# Shaping a nanobody against an Amycolatopsis phosphopantetheine attachment site

The target is the phosphopantetheine attachment site from Amycolatopsis.

Target sequence: MSEKTAVTPAELRAFVVDHVARTTGLPAGEVDPAQPISALGVDSVHAIDLVVACERFLGRPVPDDLLWRALSIDAMVEQLTGGQG

Starting nanobody, numbered sequentially rather than by an antibody scheme: EVQLVESGGGLVQAGGSLRLSCAASGFLLDSNNNYWYRQAPGKEREWVAAIFPGGETSYADSVKGRFTISRDNSKNTVYLQMNSLKPEDTAVYYCNVRDPYGGPFFNSYWGQGTQVTVSS

Backbone model:
Amino acid sequence: MSEKTAVTPAELRAFVVDHVARTTGLPAGEVDPAQPISALGVDSVHAIDLVVACERFLGRPVPDDLLWRALSIDAMVEQLTGGQG
Amino acid sequence: EVQLVESGGGLVQAGGSLRLSCAASGFLLDSNNNYWYRQAPGKEREWVAAIFPGGETSYADSVKGRFTISRDNSKNTVYLQMNSLKPEDTAVYYCNVRDPYGGPFFNSYWGQGTQVTVSS
Repeated sequence: MSEKTAVTPAELRAFVVDHVARTTGLPAGEVDPAQPISALGVDSVHAIDLVVACERFLGRPVPDDLLWRALSIDAMVEQLTGGQG
Repeated sequence: EVQLVESGGGLVQAGGSLRLSCAASGFLLDSNNNYWYRQAPGKEREWVAAIFPGGETSYADSVKGRFTISRDNSKNTVYLQMNSLKPEDTAVYYCNVRDPYGGPFFNSYWGQGTQVTVSS
């Protein structure tokens, strides 16, 4: 972890799970991070809101093409923490 | 429709200061993520600074402590105050806005850029 601003994969995953739970009404423990977010009930508008919230949480922009890929929460976390944009 | 117009660039000696402005029309900046990027000749465009809804700010390591992003919501304008400028800061500076309501896929709006040249 970098000295100040790096968000760990675990921290980002927790943030995204919590956001998806709020969006869908699911309990956080029922949000499966391995499933595509569309299968969890997140529509395209809410997926865009999620990505914008992730930028704020990370403190930096994310790639413009993130949402056109079929993504689970785990895949999103990997791209955003492993692929430094 | 969204338009972003950057201004305030110019030629300045190392150690000097400039203030860039990005005036937006077509929607309100304060409900969107706002960014400054820069691109030096022959290099990839790189992120410099961010201001978020609610006013929280963030900076790339290369500019932290020297640059300050701010927003004046009454003028729908974002600023970049650049102090202690170095020749390495020479670039075209771009304003960027993420608009989550602009379509089914993430919209990204850019200004045309303003040149900053820092001489030694």

Nothing here has been measured at the bench; all structures and effects on binding are computed predictions.

## CDR1 and CDR3 around the target helix

Round 1 applies p.Asn33Asp/p.Pro100Leu to the binder. Asn33 in CDR1 hydrogen bonds to target Glu55 and the backbone of target Val52, while Pro100 in CDR3 rests against that valine. The variant is predicted to bind far more weakly than the start, which remains the running best. No reliable complex emerges. An aspartate would probably repel Glu55 and cannot donate the amide's hydrogen bonds, although losing the rigid proline may also matter.

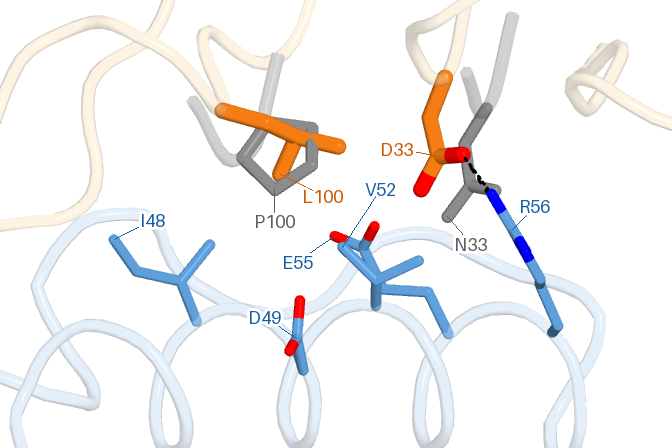
The p.Asn33Asp/p.Pro100Leu swaps near target Val52 and Glu55, with old side chains gray, new ones orange and target residues blue. Each close-up shows one of several predicted models, with close polar atoms joined by dashes; the text follows the consensus of the predictions, so the two can differ.

Round 2 tries p.Tyr35Phe/p.Pro104Leu. Tyr35 in CDR1 lies against target Glu55 and Pro61 and hydrogen bonds to the glutamate; Pro104 in CDR3 grazes target Ser44 and Ile48. The pair is expected to enhance affinity, giving a new running best. Phe35 keeps the packing without the hydrogen bond, and Leu104 only brushes Ser44. The hydroxyl thus seems dispensable, but these contacts do not explain the gain.

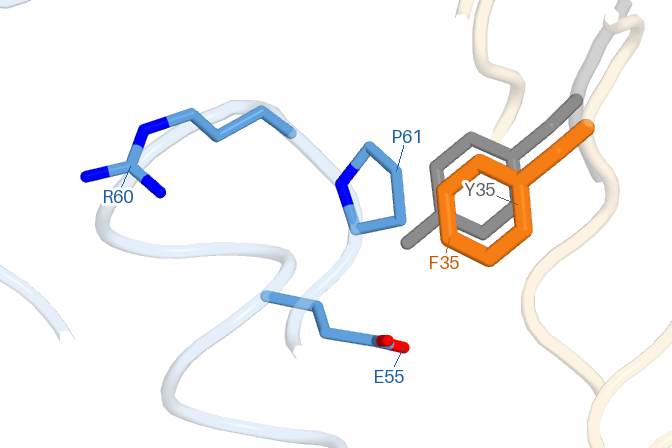
The p.Tyr35Phe swap beside target Glu55, Arg60 and Pro61.

In round 3, p.Phe35Ile/p.Phe106Leu replaces two binder rings: Phe35, against target Glu55 and Pro61, and Phe106 in CDR3, against target Ile48, Val51, Val52 and Asp64. The result is expected to be a much weaker binder than the running best and is dropped. It cannot be placed confidently on the target. Both replacements are hydrophobic, so size or shape is the likelier problem, at either site or both.

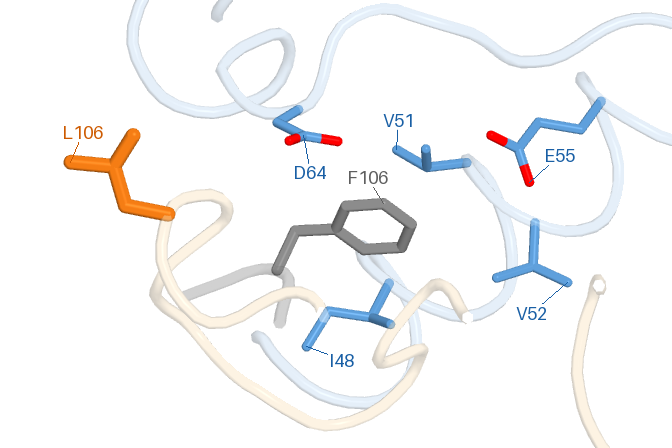
The p.Phe106Leu swap, overlaid on the earlier pose, near target Ile48, Val51 and Val52.

## The charged contacts and the CDR3 tip

Round 4 introduces p.Glu56Arg/p.Arg98Tyr. Binder Glu56 in CDR2 forms a salt bridge with target Arg56. Binder Arg98 in CDR3 bridges target Glu55 and Asp64 and hydrogen bonds to the backbone of target Val62. These swaps are expected to hurt badly, and neither is kept. With no dependable pose, the reason must be inferred: tyrosine cannot make the arginine's salt bridges, and the new arginine would face a like charge.

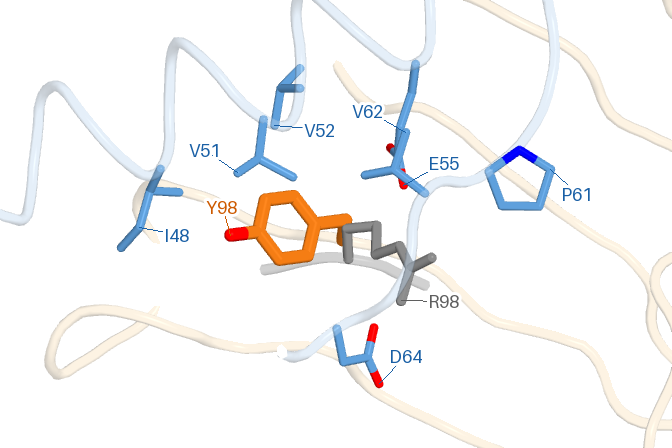
The p.Arg98Tyr swap among target Glu55, Val62 and Asp64.

Round 5 makes the single swap p.Phe105Tyr, at a CDR3 residue that leans on target Trp68. Predicted affinity is about the same, so the running best stands. Tyr105 meets the same tryptophan, and its hydroxyl apparently adds little.

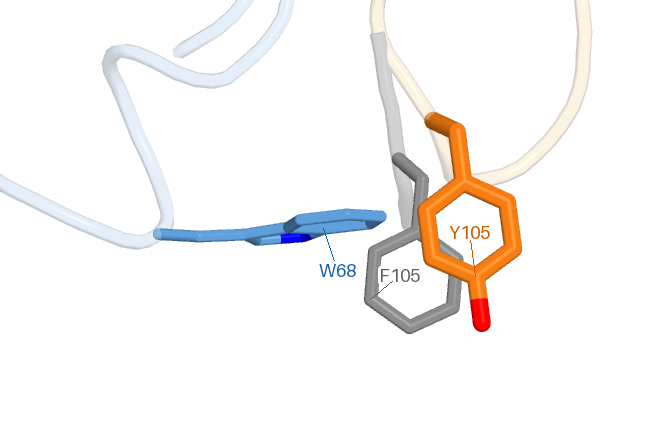
The p.Phe105Tyr swap next to target Trp68.

Round 6 tests p.Gly103Trp/p.Phe105Leu in CDR3, where Gly103 skims target Ile48 and Phe105 contacts target Trp68. By the score, the variant is level with the running best, which is retained. Trp103 finds no stable partner, while Leu105 settles against target Ser44 and Ile48. One modest contact may simply substitute for another.

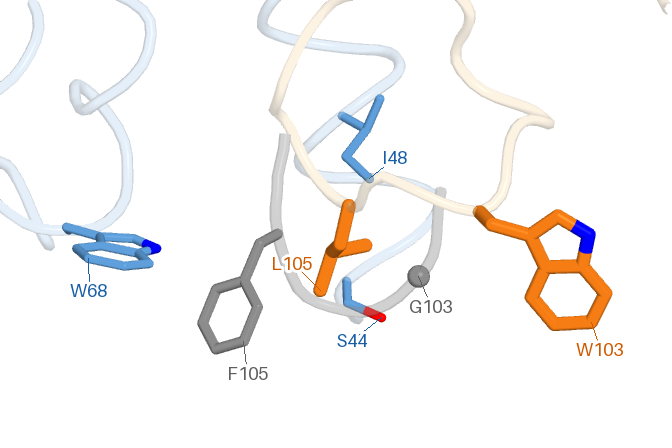
The p.Gly103Trp/p.Phe105Leu swaps with target Ser44, Ile48 and Trp68.

## CDR2 at the end of the helix

Round 7 makes p.Phe52Asn. Phe52 in CDR2 covers target Glu55, Arg56 and Gly59, where the helix gives way to a loop. This swap alone is expected to reduce affinity sharply and is discarded. The variant has no convincing placement. A small polar amide probably cannot replace a broad ring lying across a glycine and the nonpolar stems of charged side chains.

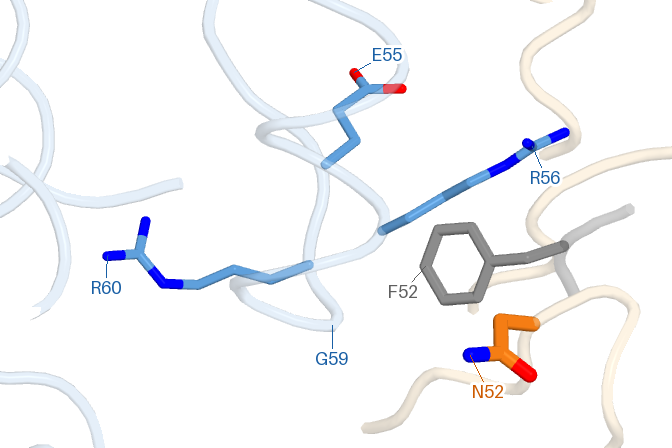
The p.Phe52Asn swap beside target Glu55, Arg56 and Gly59.

Round 8 combines p.Phe52Gln/p.Arg98Tyr, changing that same ring and the arginine that pairs with target Glu55 and Asp64. The design is far inferior by the score, and the running best holds. Again no trustworthy pose results. Losing both ring packing and charge pairing is a plausible cause, though their shares cannot be separated.

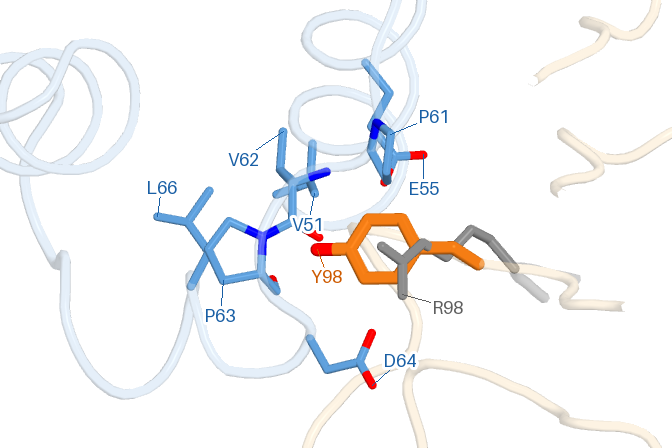
The p.Arg98Tyr swap, overlaid on the earlier pose, with target Glu55, Val62 and Asp64.

## The flanks of CDR3 and CDR2

Round 9 brings p.Pro100Met/p.Ser108Asp to CDR3. Pro100 now lightly touches target Ile48, Asp49 and Val52, and Ser108 just reaches target Asp64. The variant is predicted to bind more weakly and is set aside. Met100 packs against Ile48 and Val52, but Asp108 puts a negative charge near Asp64, which loses its salt bridge to binder Arg98. Binder Asn33 also loses its bond to the Val52 backbone, and binder Phe106 leaves target Val51. Repulsion between the aspartates may outweigh the added packing.

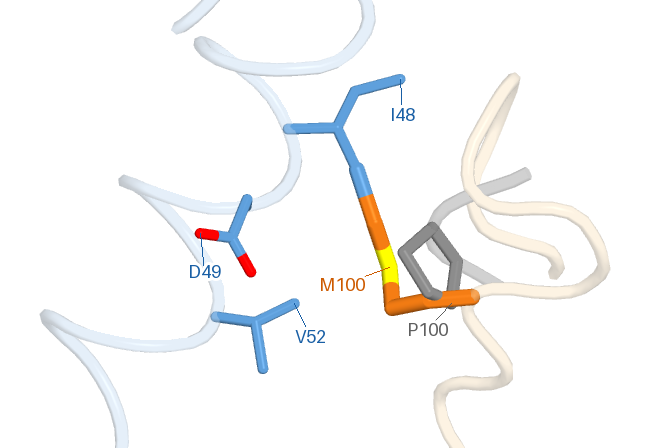
The p.Pro100Met swap near target Ile48, Asp49 and Val52.

Round 10 examines p.Ser58Gly/p.Phe105Gln. Ser58 in CDR2 sits against target Gly59 and hydrogen bonds to its backbone, while binder Phe105 rests on target Trp68. Expected affinity hardly changes, and the swaps are not adopted. Gly58 makes only glancing contact with Gly59, and Gln105 still lies against Trp68. Neither the serine's bond nor the ring at 105 appears essential.

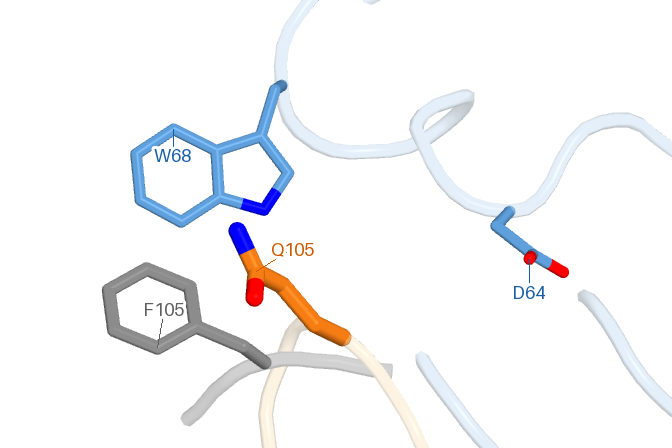
The p.Phe105Gln swap with target Asp64 and Trp68.

## Around target Arg56 and Pro61

Round 11 introduces p.Gly54Asp at a CDR2 position with no consistent target contact. The swap is expected to help, and this design becomes the running best. Asp54 packs against target Arg56 and forms a salt bridge with it, and binder Glu56 now packs there too. Two hydrogen bonds disappear, between binder Asn33 and the target Val52 backbone, and between the binder Pro53 backbone and target Arg56. The new charge pair probably more than repays them.

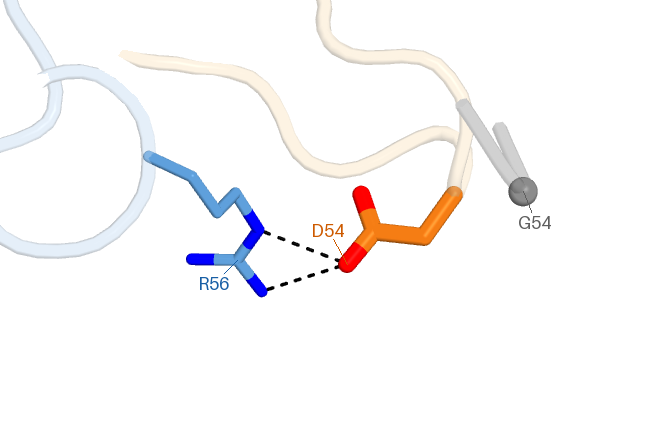
The p.Gly54Asp swap beside target Arg56.

Round 12 tries p.Phe52Leu/p.Ser58Phe in CDR2. Phe52 spans target Glu55, Arg56 and Gly59, and Ser58 bonds to that glycine's backbone. The variant is expected to be a far weaker binder and goes no further. Its position on the target is uncertain. Leucine may cover the helix end poorly, or a ring at 58 may crowd the target loop.

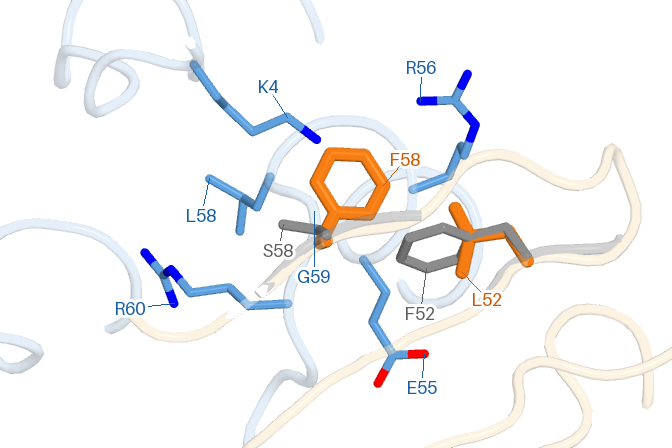
The p.Phe52Leu/p.Ser58Phe swaps, overlaid on the earlier pose, near target Glu55, Arg56 and Gly59.

In round 13, p.Phe52Tyr/p.Ser108Thr adds a hydroxyl to the ring over the helix end and a methyl to the serine that now hydrogen bonds to target Asp64. Together they are expected to reduce affinity, so the running best is unchanged. Tyr52 keeps target Arg56 and Gly59 and bonds to the target Arg60 backbone, but no longer packs against target Glu55. Thr108 touches Asp64 without a hydrogen bond. Either loss could be responsible, even though binder Asn33 regains its bond to target Val52.

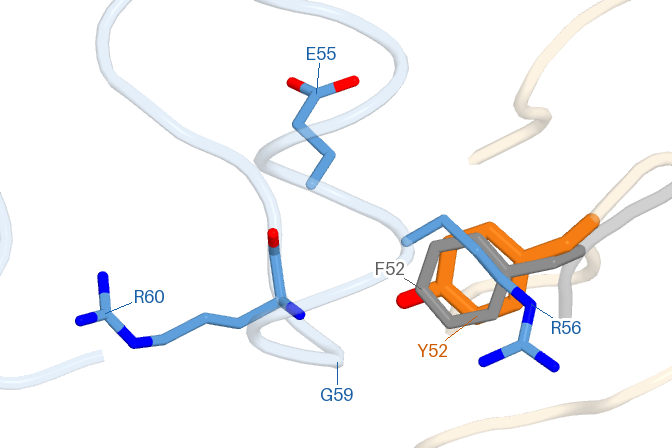
The p.Phe52Tyr swap among target Glu55, Arg56, Gly59 and Arg60.

Round 14 applies p.Phe35Val/p.Phe106Arg. Binder Phe35 contacts target Glu55 and Pro61, and binder Phe106 covers target Ile48, Val51 and Val52. The variant is inferior by the score and is not kept. Val35 reaches only Pro61, and Arg106 merely grazes target Ile48 and Trp68. The binder shifts, with its Asn33 and Arg98 gaining contacts to Val52 and its Leu104 backbone bonding to Trp68. These gains apparently fall short of the lost ring packing.

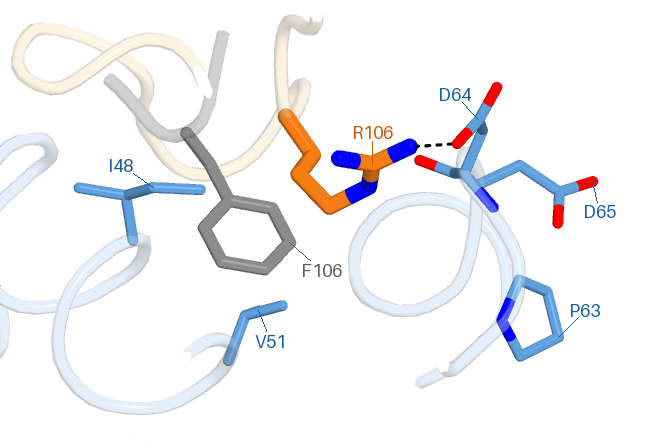
The p.Phe106Arg swap near target Ile48, Val51 and Asp64, with the old binder overlaid on the new pose.

Round 15 tests p.Phe35Lys/p.Phe52Leu on the two binder rings that share target Glu55, the first also touching target Pro61 and the second target Arg56 and Gly59. Much weaker binding is predicted, and both phenylalanines stay. No credible complex is obtained. Lysine could in principle pair with Glu55, but that seems insufficient to offset removing both flat surfaces.

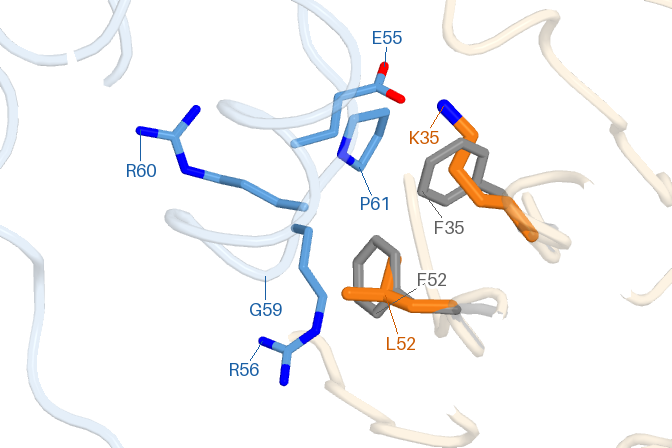
The p.Phe35Lys/p.Phe52Leu swaps, overlaid on the earlier pose, with target Glu55, Arg56 and Pro61.

## CDR3 between the hydrophobic patch and target Asp64

Round 16 makes p.Asp99Trp/p.Ser108Asn in CDR3. Asp99 has no lasting target contact, and Ser108 hydrogen bonds to target Asp64. The design is predicted to bind more tightly and takes over as the running best. Trp99 lies across target Ile48, Val51 and Val52, while Asn108 preserves the bond to Asp64. Binder Asn33 recovers its bond to the Val52 backbone, and binder Phe106 gives up Val51. Covering the hydrophobic patch with an indole is a likely explanation, though neither swap is tested alone.

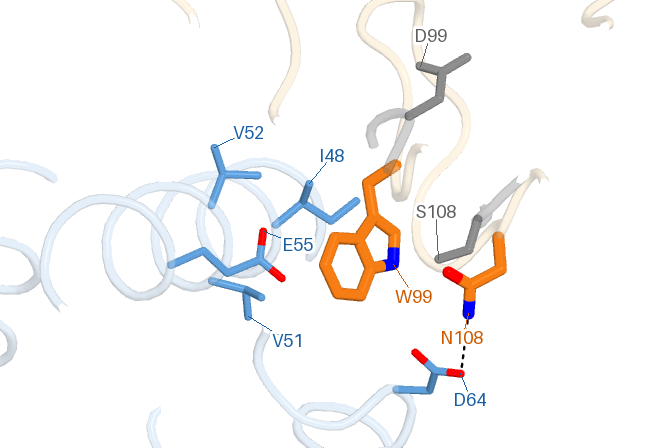
The p.Asp99Trp/p.Ser108Asn swaps with target Ile48, Val51, Val52 and Asp64.

Round 17 tries p.Phe106Asn/p.Asn108Ser. Binder Phe106 now rests on target Leu67, and binder Asn108 bonds to target Asp64. The variant is superior by the score, and both swaps are carried forward. Asn106 has no steady partner, Ser108 keeps the bond, and the pose shifts. Binder Arg98 gains packing against target Val51 and Glu55, and binder Leu104 against Leu67. Meanwhile, binder Trp99 leaves target Ile48 and Val51, and binder Phe105 leaves Ile48. Removing the ring may let CDR3 settle differently, but the swapped residues' own contacts do not explain the gain.

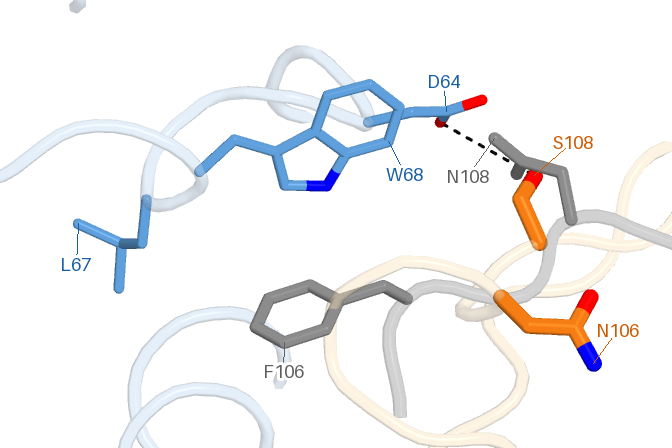
The p.Phe106Asn/p.Asn108Ser swaps near target Asp64, Leu67 and Trp68.

## The whole interface

The round 17 design is the overall best and is expected to be a far stronger binder than the start. It has a confidently modelled interface and carries p.Tyr35Phe/p.Gly54Asp/p.Asp99Trp/p.Pro104Leu/p.Phe106Asn, with position 108 back at serine.

Final sequence: EVQLVESGGGLVQAGGSLRLSCAASGFLLDSNNNFWYRQAPGKEREWVAAIFPDGETSYADSVKGRFTISRDNSKNTVYLQMNSLKPEDTAVYYCNVRWPYGGLFNNSYWGQGTQVTVSS

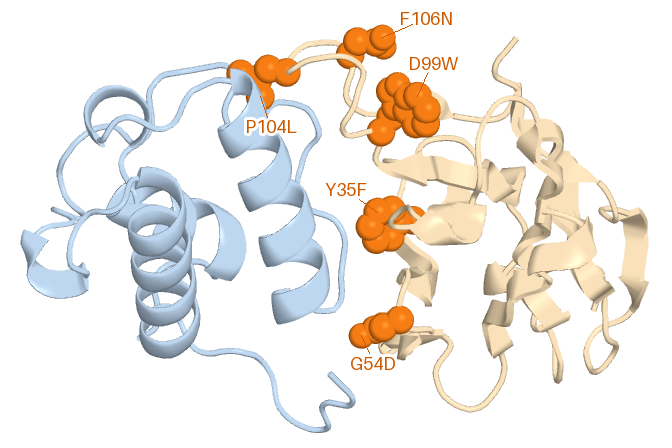
The whole final complex, with the target pale blue, the binder pale orange and side chains that differ from the start as orange spheres.

The predictions favor aromatic cover over the target's helix end and the following loop. Binder Phe52 has the clearest case, since every variant replacing it falls behind, including one with no other swap. Binder Phe35, with framework Tyr37 and Trp47, packs around target Pro61. Nonaromatic residues at 35 fare poorly, although each comes with a second swap.

They also favor complementary charges and hydrogen bonds: binder Arg98 between target Glu55 and Asp64, binder Asp54 and Glu56 beside target Arg56, and neutral donors at binder positions 33 and 108. Variants with an acid at 33 or 108, tyrosine at 98 or arginine at binder position 56 are all disfavored, with the same caution about paired swaps.

The rest of CDR3 has more freedom. Position 105 tolerates aromatic, aliphatic and polar side chains, and the ring at 106 is dispensable in the design carrying Trp99. In the final model, binder Pro100 and Asn107 meet target Ile48, while binder Leu104 and Phe105 meet target Leu67 and Trp68. The predictions allow several ways of covering this nonpolar surface, provided the aromatic cover at the helix end and the charge pairing are preserved.